The target is a PRELI/MSF1 domain-containing protein from Aculeata.

Target sequence: MKESTETTILPYSWIAVCQAFFRRYPNPYATHVLSEDTLYRKVSGTSLFSTRIFRKRATVSLPSWAQKLVKNPQVLILEESVVDLGTKRLVSLTRNIDHKKLVVATETIEYIPSRDDPDKTLMTRRTSIRSPLDGLTGRMIERVCHARAIRNVKRKVQGFLYVLAQQNGKPPGKPGIAIG

Starting minibinder sequence: MSEEERESEEEFERLLEEMREIFREKAKGMNPEEKKELKKKVRSVELVAYEENHPLFTEEEMRRLFG

In silico complex, binder last:
Amino acid sequence: MKESTETTILPYSWIAVCQAFFRRYPNPYATHVLSEDTLYRKVSGTSLFSTRIFRKRATVSLPSWAQKLVKNPQVLILEESVVDLGTKRLVSLTRNIDHKKLVVATETIEYIPSRDDPDKTLMTRRTSIRSPLDGLTGRMIERVCHARAIRNVKRKVQGFLYVLAQQNGKPPGKPGIAIG
Amino acid sequence: MSEEERESEEEFERLLEEMREIFREKAKGMNPEEKKELKKKVRSVELVAYEENHPLFTEEEMRRLFG
């Protein structure tokens, strides 16, 4: 299993982040997200529980041998989230629910107000990659998927910041190819 | 391309090259049936690892190494 933790300060209030969280797709940094469906939503006390499913394009392009075998390479991603207004805490857990014979990628994200500035949000991302395949092949898959996940963290944050900027009446950054 | 992006791409390529070498070495001692099973594993890693025309092996290499 490969694991990592990443932290980011978002320059937006926790409430703004919670609003943008449910509207973060579509955005120009996540064109691989093909659809979003809410399966379950419940308000209980000061908490909002949500379950969503995303259909994502598995890769931008496939190797030639795979193109013959897979018509529409897609991955189903399950997201479970809780917004707790009482504690000012948003937590999401995402995982792929198909292709689990190859790899299971799990992502847990916590959003809380920053201790130093209540108009900013501390975002803590935990990534966990596990392959059920035995021996070295499974370890290779975990290393590759984890490396790819880490490379994508910055792009995912850029997409969220784009949505937050639009939501708060700020000019969005350059779509698609923004660096830095 | 930023320095961080370039370093990350270089690290990923080194990871892929390590994997290529491991598979090449494993194939050397295998009979045809074992190579057929190894080929499935190579395809599984390649499906996960594929990026921008960087396969683990070319189709010619796949035939030469694994049948």

All structures here are predicted, and every binding outcome is computed from their interfaces rather than measured.

## Mutant 1: position 15

The mutation is leucine 15 to methionine, in the binder's first helix, where the leucine rests on the target's Arg143 and Val144. Predicted binding is much stronger, and this becomes the best design so far. Met15 keeps both contacts and reaches target Ala147, while binder Met19 picks up Arg143. A longer, flexible side chain probably follows this stretch of target helix better than branched leucine.

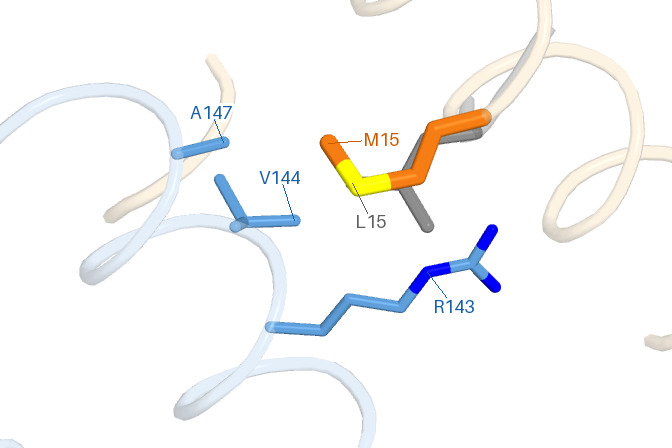
Leucine 15 to methionine beside Arg143, Val144 and Ala147, with the old side chain gray, the new one orange and target residues blue. Throughout, dashed lines are the polar contacts of just the one model drawn; a bond that most other predictions lack is treated as absent in the text.

## Mutant 2: position 44

In the second helix, serine 44 changes to arginine. The serine only grazes the target's Leu102, Leu133, Thr137 and Ile141. Predicted affinity is essentially unchanged, and the mutation is set aside. Arg44 skims the same residues, and contacts gained elsewhere come with others lost. This mostly nonpolar patch seems to offer a positive charge little.

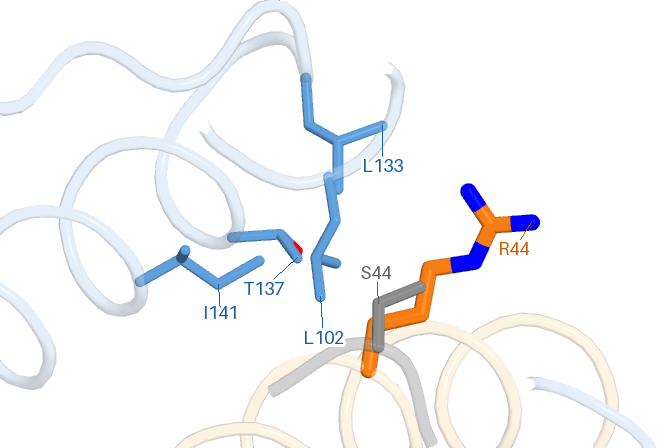
Serine 44 to arginine, with target Leu102, Leu133, Thr137 and Ile141.

## Mutant 3: positions 41, 52 and 54

This mutant combines lysine 41 to asparagine, glutamate 52 to phenylalanine and histidine 54 to lysine. Lys41 lies against target Thr137, Glu52 brushes Ser61, and His54, in a loop, has no steady partner. Predicted binding stays about level, so none is kept.

Asn41 still meets Thr137, and Lys54 remains free. Phe52 settles on target Val144, Arg148 and Arg151, but binder Phe12 loses those arginines and binder Val48 loses its backbone hydrogen bond to Arg148. The new ring may simply trade one set of contacts for another.

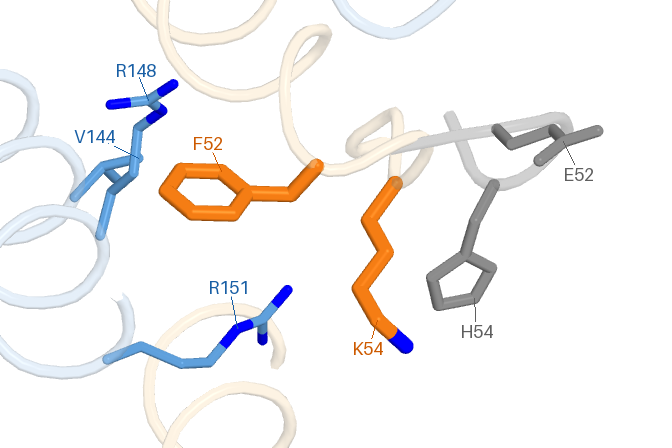
Glutamate 52 to phenylalanine and histidine 54 to lysine, with target Val144, Arg148 and Arg151.

## Mutant 4: positions 41, 44 and 45

The second helix takes lysine 41 to tyrosine, serine 44 to leucine and valine 45 to methionine. Lys41 contacts target Thr137, Ser44 sits loosely by Leu102 and Ile141, and Val45 presses on Met140. The result is a large predicted loss, with no reliable model of the complex. The added bulk may crowd this face of the helix, though no single mutation can be blamed.

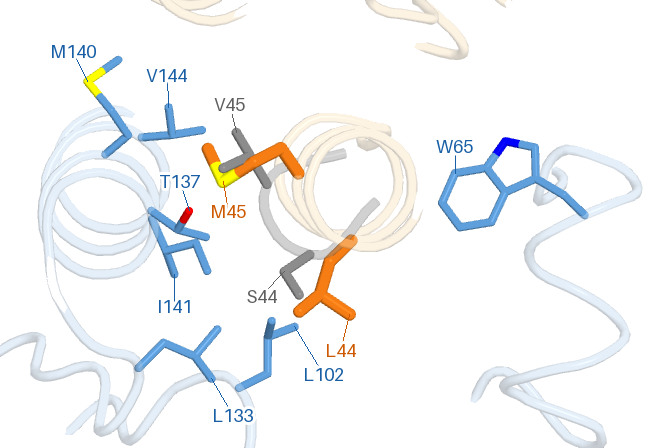
Valine 45 to methionine and serine 44 to leucine, with target residues including Leu102, Thr137, Met140 and Ile141.

## Mutant 5: positions 2, 15 and 46

The mutations are serine 2 to tyrosine, methionine 15 to glutamate and glutamate 46 to valine. Ser2 has no lasting contact, Met15 covers target Arg143, Val144 and Ala147, and Glu46 touches Pro63 and hydrogen-bonds to Trp65. Predicted affinity falls sharply, and the binder cannot be placed with confidence. A charge against Val144 and Ala147 is a plausible cost, as is valine's inability to make the side-chain hydrogen bond.

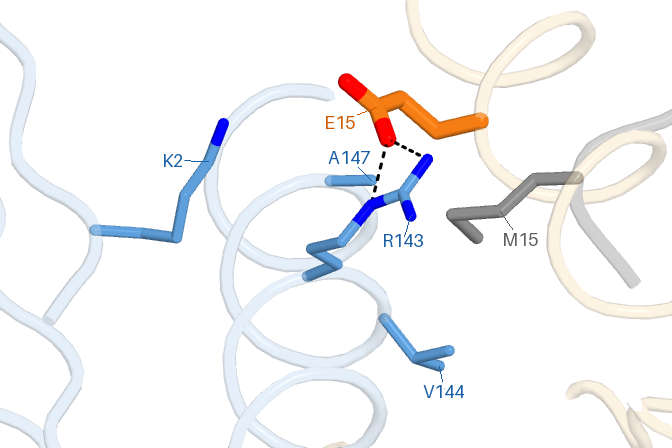
Methionine 15 to glutamate, with target Lys2, Arg143, Val144 and Ala147.

## Mutant 6: position 51

Changing glutamate 51 to phenylalanine replaces a second-helix residue that forms a salt bridge with target Arg151. Predicted binding is weaker, and the best design so far stands. Phe51 rests on target Ala58, and binder Glu9 pairs with Arg151 instead, while binder Phe12 loses Arg148. In this setting, the ring apparently finds too little surface to repay what is lost.

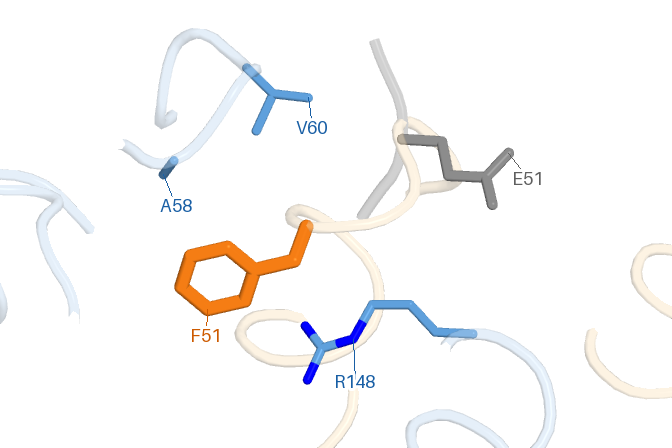
Glutamate 51 to phenylalanine, with target Ala58, Val60 and Arg148.

## Mutant 7: positions 5, 43 and 59

Here the mutations are glutamate 5 to aspartate, arginine 43 to asparagine and glutamate 59 to aspartate. Glu5 has no steady partner, Arg43 lies on target Trp65, and Glu59, in the third helix, grazes Ser64 and Trp65. There is a large predicted loss.

The binder shifts on the target. Asp59 hydrogen-bonds to Ser64, but Asn43 hardly reaches Trp65, and binder Phe23 leaves Met140. Losing arginine's long contact with the tryptophan ring may contribute, though it is not tested alone.

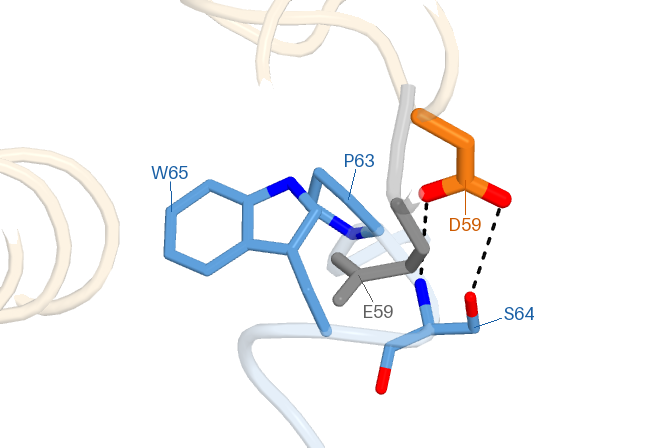
Glutamate 59 to aspartate, with target Pro63, Ser64 and Trp65.

## Mutant 8: positions 12, 26 and 49

This mutant carries phenylalanine 12 to aspartate, lysine 26 to leucine and alanine 49 to phenylalanine. Phe12 spans target Val144, Ala147, Arg148 and Arg151, Lys26 brushes Leu136, and Ala49 touches Val144. Predicted binding is far weaker, and no dependable pose emerges. Aspartate cannot replace the ring's broad nonpolar surface, even with arginines nearby, and Phe49 may be too large for its space. Either could account for the result.

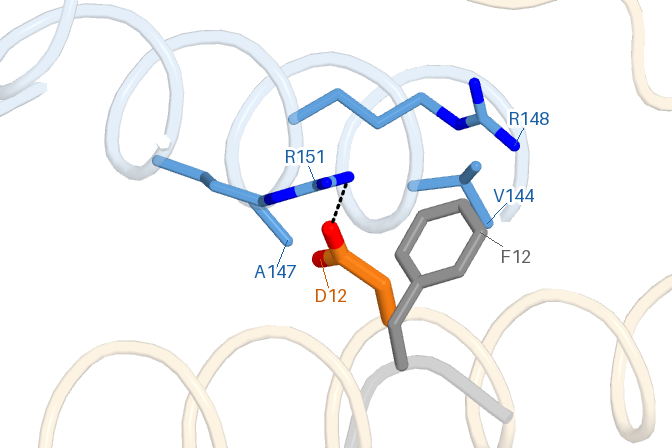
Phenylalanine 12 to aspartate, with target Val144, Ala147, Arg148 and Arg151.

## Mutant 9: positions 15, 16 and 48

Methionine 15 to tyrosine comes with leucine 16 to valine and valine 48 to phenylalanine. Met15 lies along target Arg143, Val144 and Ala147, and Leu16 just reaches Val144. Val48 nestles among Leu102, Ile141, Val144 and Cys145, its backbone bonded to Arg148. Predicted affinity drops steeply, leaving the binder's placement uncertain. A ring may overfill the site that holds Val48, although the other mutations could also matter.

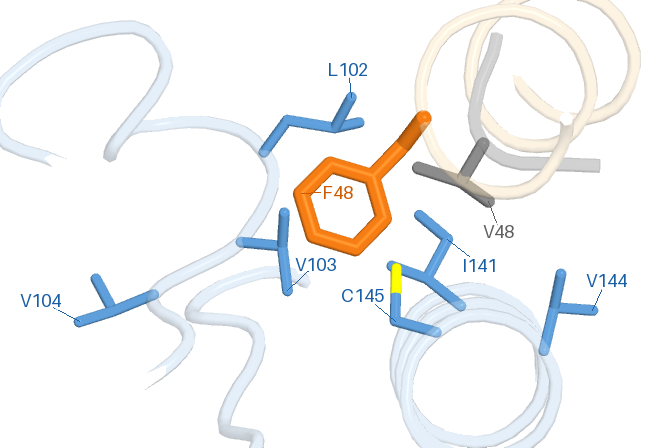
Valine 48 to phenylalanine, with target residues including Leu102, Ile141, Val144 and Cys145.

## Mutant 10: position 50

The mutation is tyrosine 50 to phenylalanine, where the second helix meets the target loop of Ser61, Leu62 and Pro63. It brings a large predicted loss, and the complex is no longer modelled with confidence. Only a hydroxyl is removed, so a polar tip may be useful here, but the tyrosine's contacts do not explain so large an effect.

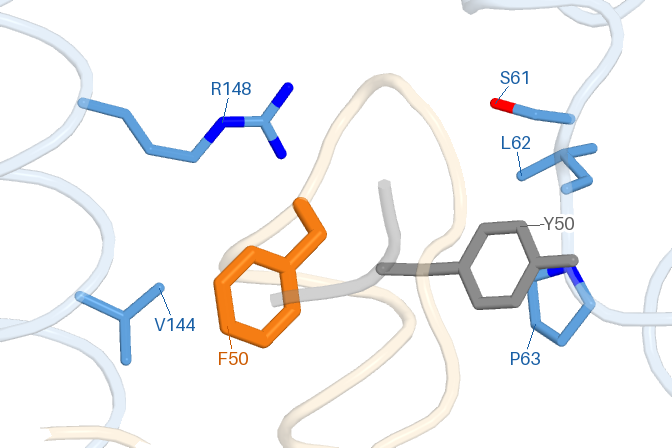
Tyrosine 50 to phenylalanine, with target Ser61, Leu62, Pro63, Val144 and Arg148.

## Mutant 11: positions 5, 45 and 51

The binder receives glutamate 5 to leucine, valine 45 to leucine and glutamate 51 to proline. Glu5 makes no steady contact, Val45 touches target Met140, and Glu51 pairs with Arg151. Predicted binding is much weaker, with no trustworthy pose. Proline removes the salt bridge and may distort the helix, making it a likely but unproven cause.

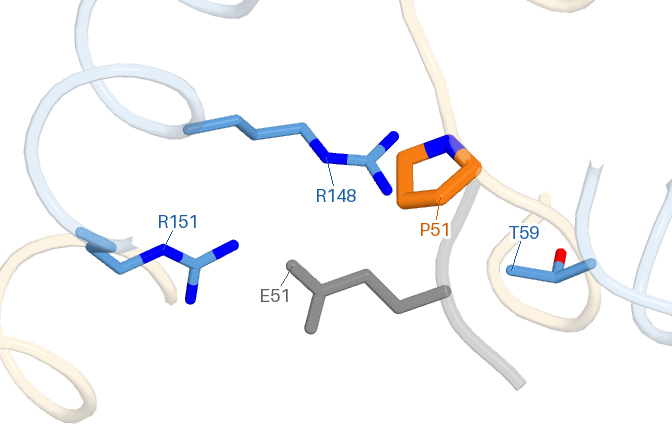
Glutamate 51 to proline, with target Thr59, Arg148 and Arg151.

## Mutant 12: position 19

In the first helix, methionine 19 changes to tryptophan. The methionine fits against the target's Met140, Arg143 and Val144. Predicted affinity falls a long way, and no convincing complex is found. The broad, rigid indole probably cannot fit where a slim, flexible chain does.

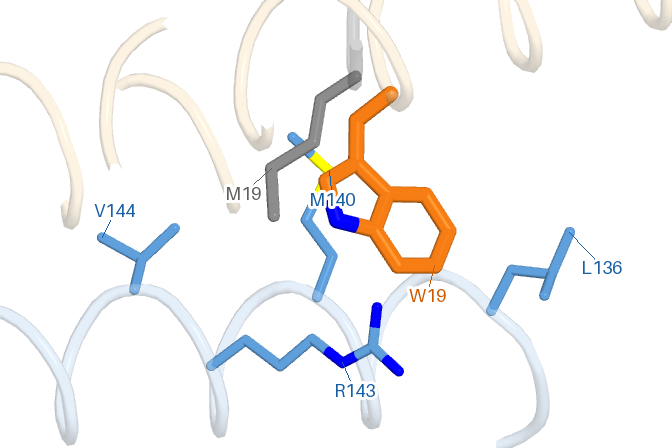
Methionine 19 to tryptophan, with target Leu136, Met140, Arg143 and Val144.

## Mutant 13: position 53

Changing asparagine 53 to aspartate alters a loop residue just past the second helix, with no steady target contact. The outcome is a large predicted loss and an unresolved pose. The contacts offer no explanation, though the added charge might disturb the binder's own loop.

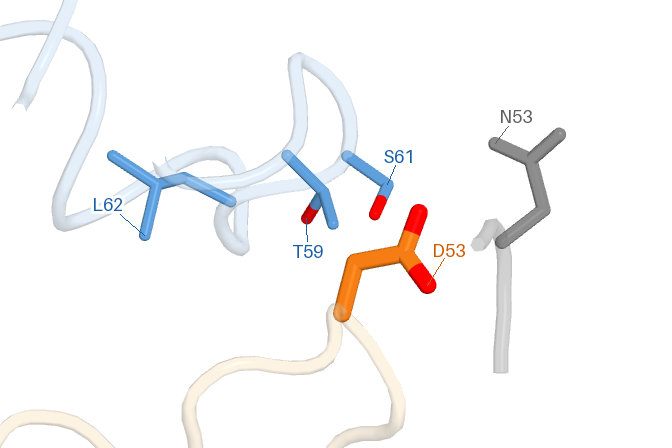
Asparagine 53 to aspartate, with target Thr59, Ser61 and Leu62.

## Mutant 14: positions 15, 45 and 50

This mutant joins methionine 15 to leucine, valine 45 to leucine and tyrosine 50 to methionine. Met15 contacts target Arg143, Val144 and Ala147, Val45 meets Met140, and Tyr50 rests on Ser61, Leu62 and Pro63. Predicted binding weakens greatly, and the pose is unreliable. Leu15 undoes the earlier gain, and position 50 again loses its polar tip. Leu45 may add crowding, but the effects cannot be separated.

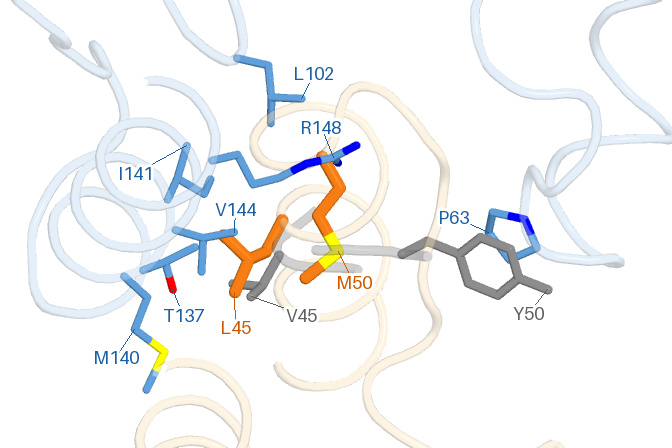
Tyrosine 50 to methionine and valine 45 to leucine, with target residues including Pro63, Met140, Ile141 and Arg148.

## Mutant 15: positions 50, 51 and 52

The end of the second helix takes tyrosine 50 to arginine, glutamate 51 to phenylalanine and glutamate 52 to phenylalanine. Tyr50 lies on target Ser61, Leu62 and Pro63, Glu51 pairs with Arg151, and Glu52 grazes Ser61. Predicted affinity rises, making this the best design so far.

Arg50 keeps Pro63. Phe51 now tucks among target Ala58, Leu62, Val75 and His99, Phe52 covers Val144, Cys145 and Arg148, and binder Glu9 gains a salt bridge to Arg148. Phe51 alone gave a predicted loss and Phe52 was part of a neutral mutant, so the gain seems to depend on the combination. Replacing Tyr50 may open the way to Leu62 for Phe51.

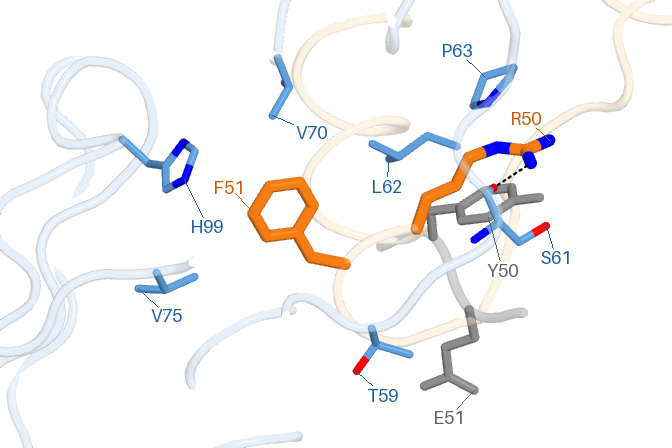
Glutamate 51 to phenylalanine and tyrosine 50 to arginine, with target residues including Leu62, Pro63, Val75 and His99.

## Mutant 16: position 46

On the design carrying Met15, Arg50, Phe51 and Phe52, the mutation is glutamate 46 to glutamine. The glutamate lies against target Trp65. Predicted binding is weaker, so glutamate stays. Gln46 only brushes Trp65, and binder Phe51 loses target His99. Since the side chains are similar in size, the charge may help hold this helix in place.

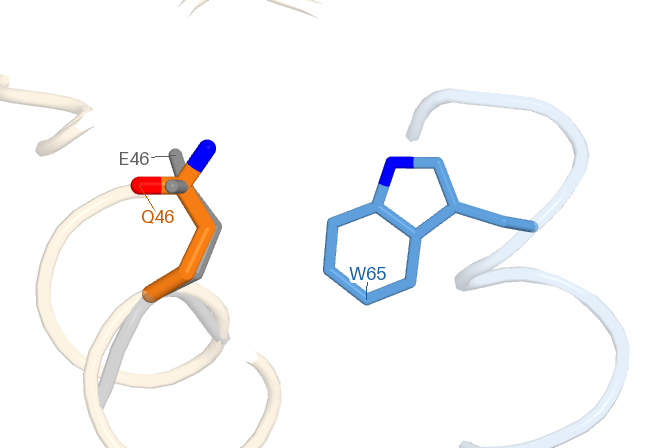
Glutamate 46 to glutamine, with target Trp65.

## Mutant 17: position 49

Next comes alanine 49 to leucine, in the second helix, where the alanine now sits at the edge of contact with target Val144. This gives a predicted loss and is not kept. Leu49 does press on Val144, and binder Leu47 regains target Trp65, so the contacts do not explain the decline. The extra bulk may strain the packing between the binder's helices.

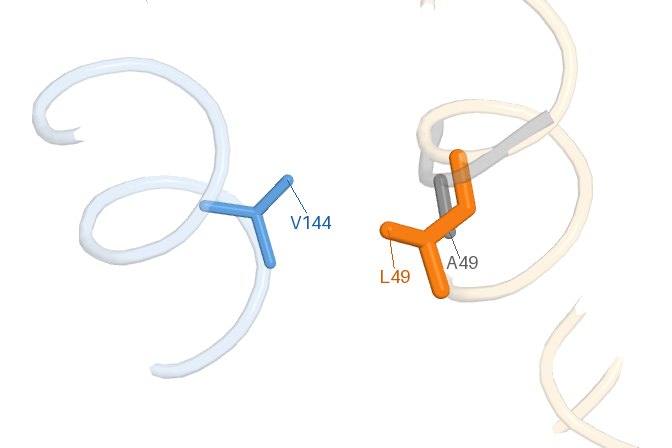
Alanine 49 to leucine, with target Val144.

## Mutant 18: positions 44, 46 and 54

The mutations are serine 44 to arginine, glutamate 46 to glutamine and histidine 54 to lysine. Ser44 skims target Leu102, Leu133, Thr137 and Ile141, Glu46 lies on Trp65, and His54 grazes Arg148. Predicted affinity falls sharply.

Arg44 meets Leu133, Gln46 keeps Trp65, and Lys54 has no steady partner. Binder Phe51, however, loses target Val75 and His99. Gln46 alone also cost the His99 contact, and the other mutations may unseat the ring further.

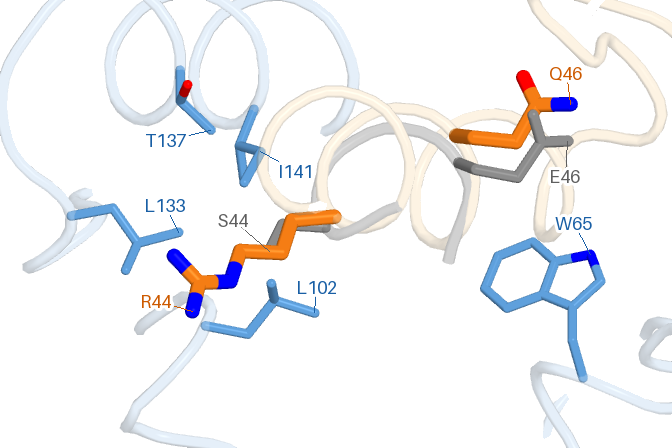
Serine 44 to arginine and glutamate 46 to glutamine, with target Trp65, Leu102, Leu133, Thr137 and Ile141.

## What the predictions favor

The best design overall is mutant 15, with far stronger predicted binding than the start and a confidently modelled interface. It carries leucine 15 to methionine, tyrosine 50 to arginine, glutamate 51 to phenylalanine and glutamate 52 to phenylalanine.

Final sequence: MSEEERESEEEFERMLEEMREIFREKAKGMNPEEKKELKKKVRSVELVARFFNHPLFTEEEMRRLFG

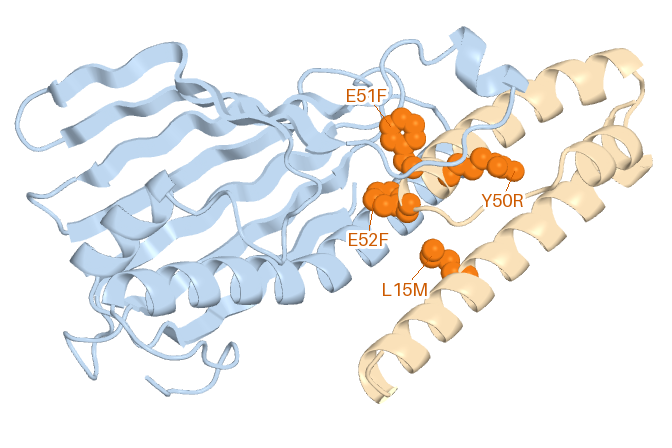
The final complex, with the target pale blue, the binder pale orange and side chains that differ from the start as orange spheres.

The predictions favor close nonpolar packing along the target helix from Met140 to Arg148. The binder supplies a ring at position 12, flexible methionines at 15 and 19, and Ile22, Phe23 and Val45 around target Met140. Compact Val48 fits against target Leu102, Ile141 and Val144, with small Ala49 beside it. Around this core, binder Glu4 pairs with target Lys154, Glu9 with Arg148 and Arg151, and Glu18 with Arg143.

On the other side, the models favor binder Arg43 and Glu46 against target Trp65. Arg50, Phe51 and Phe52 are best treated as a set, with the arginine on target Pro63, the first ring reaching Leu62, Val75 and His99, and the second on Val144, Cys145 and Arg148.

The single mutations argue against tryptophan at binder position 19, leucine at 49, glutamine at 46, aspartate at 53, and a lone phenylalanine at 50 or 51. The combined mutants suggest, less firmly, avoiding acidic residues at 12 and 15, extra bulk at 45 and 48, and proline at 51. A new contact does not by itself bring a predicted gain, so check whether the neighboring residues keep theirs.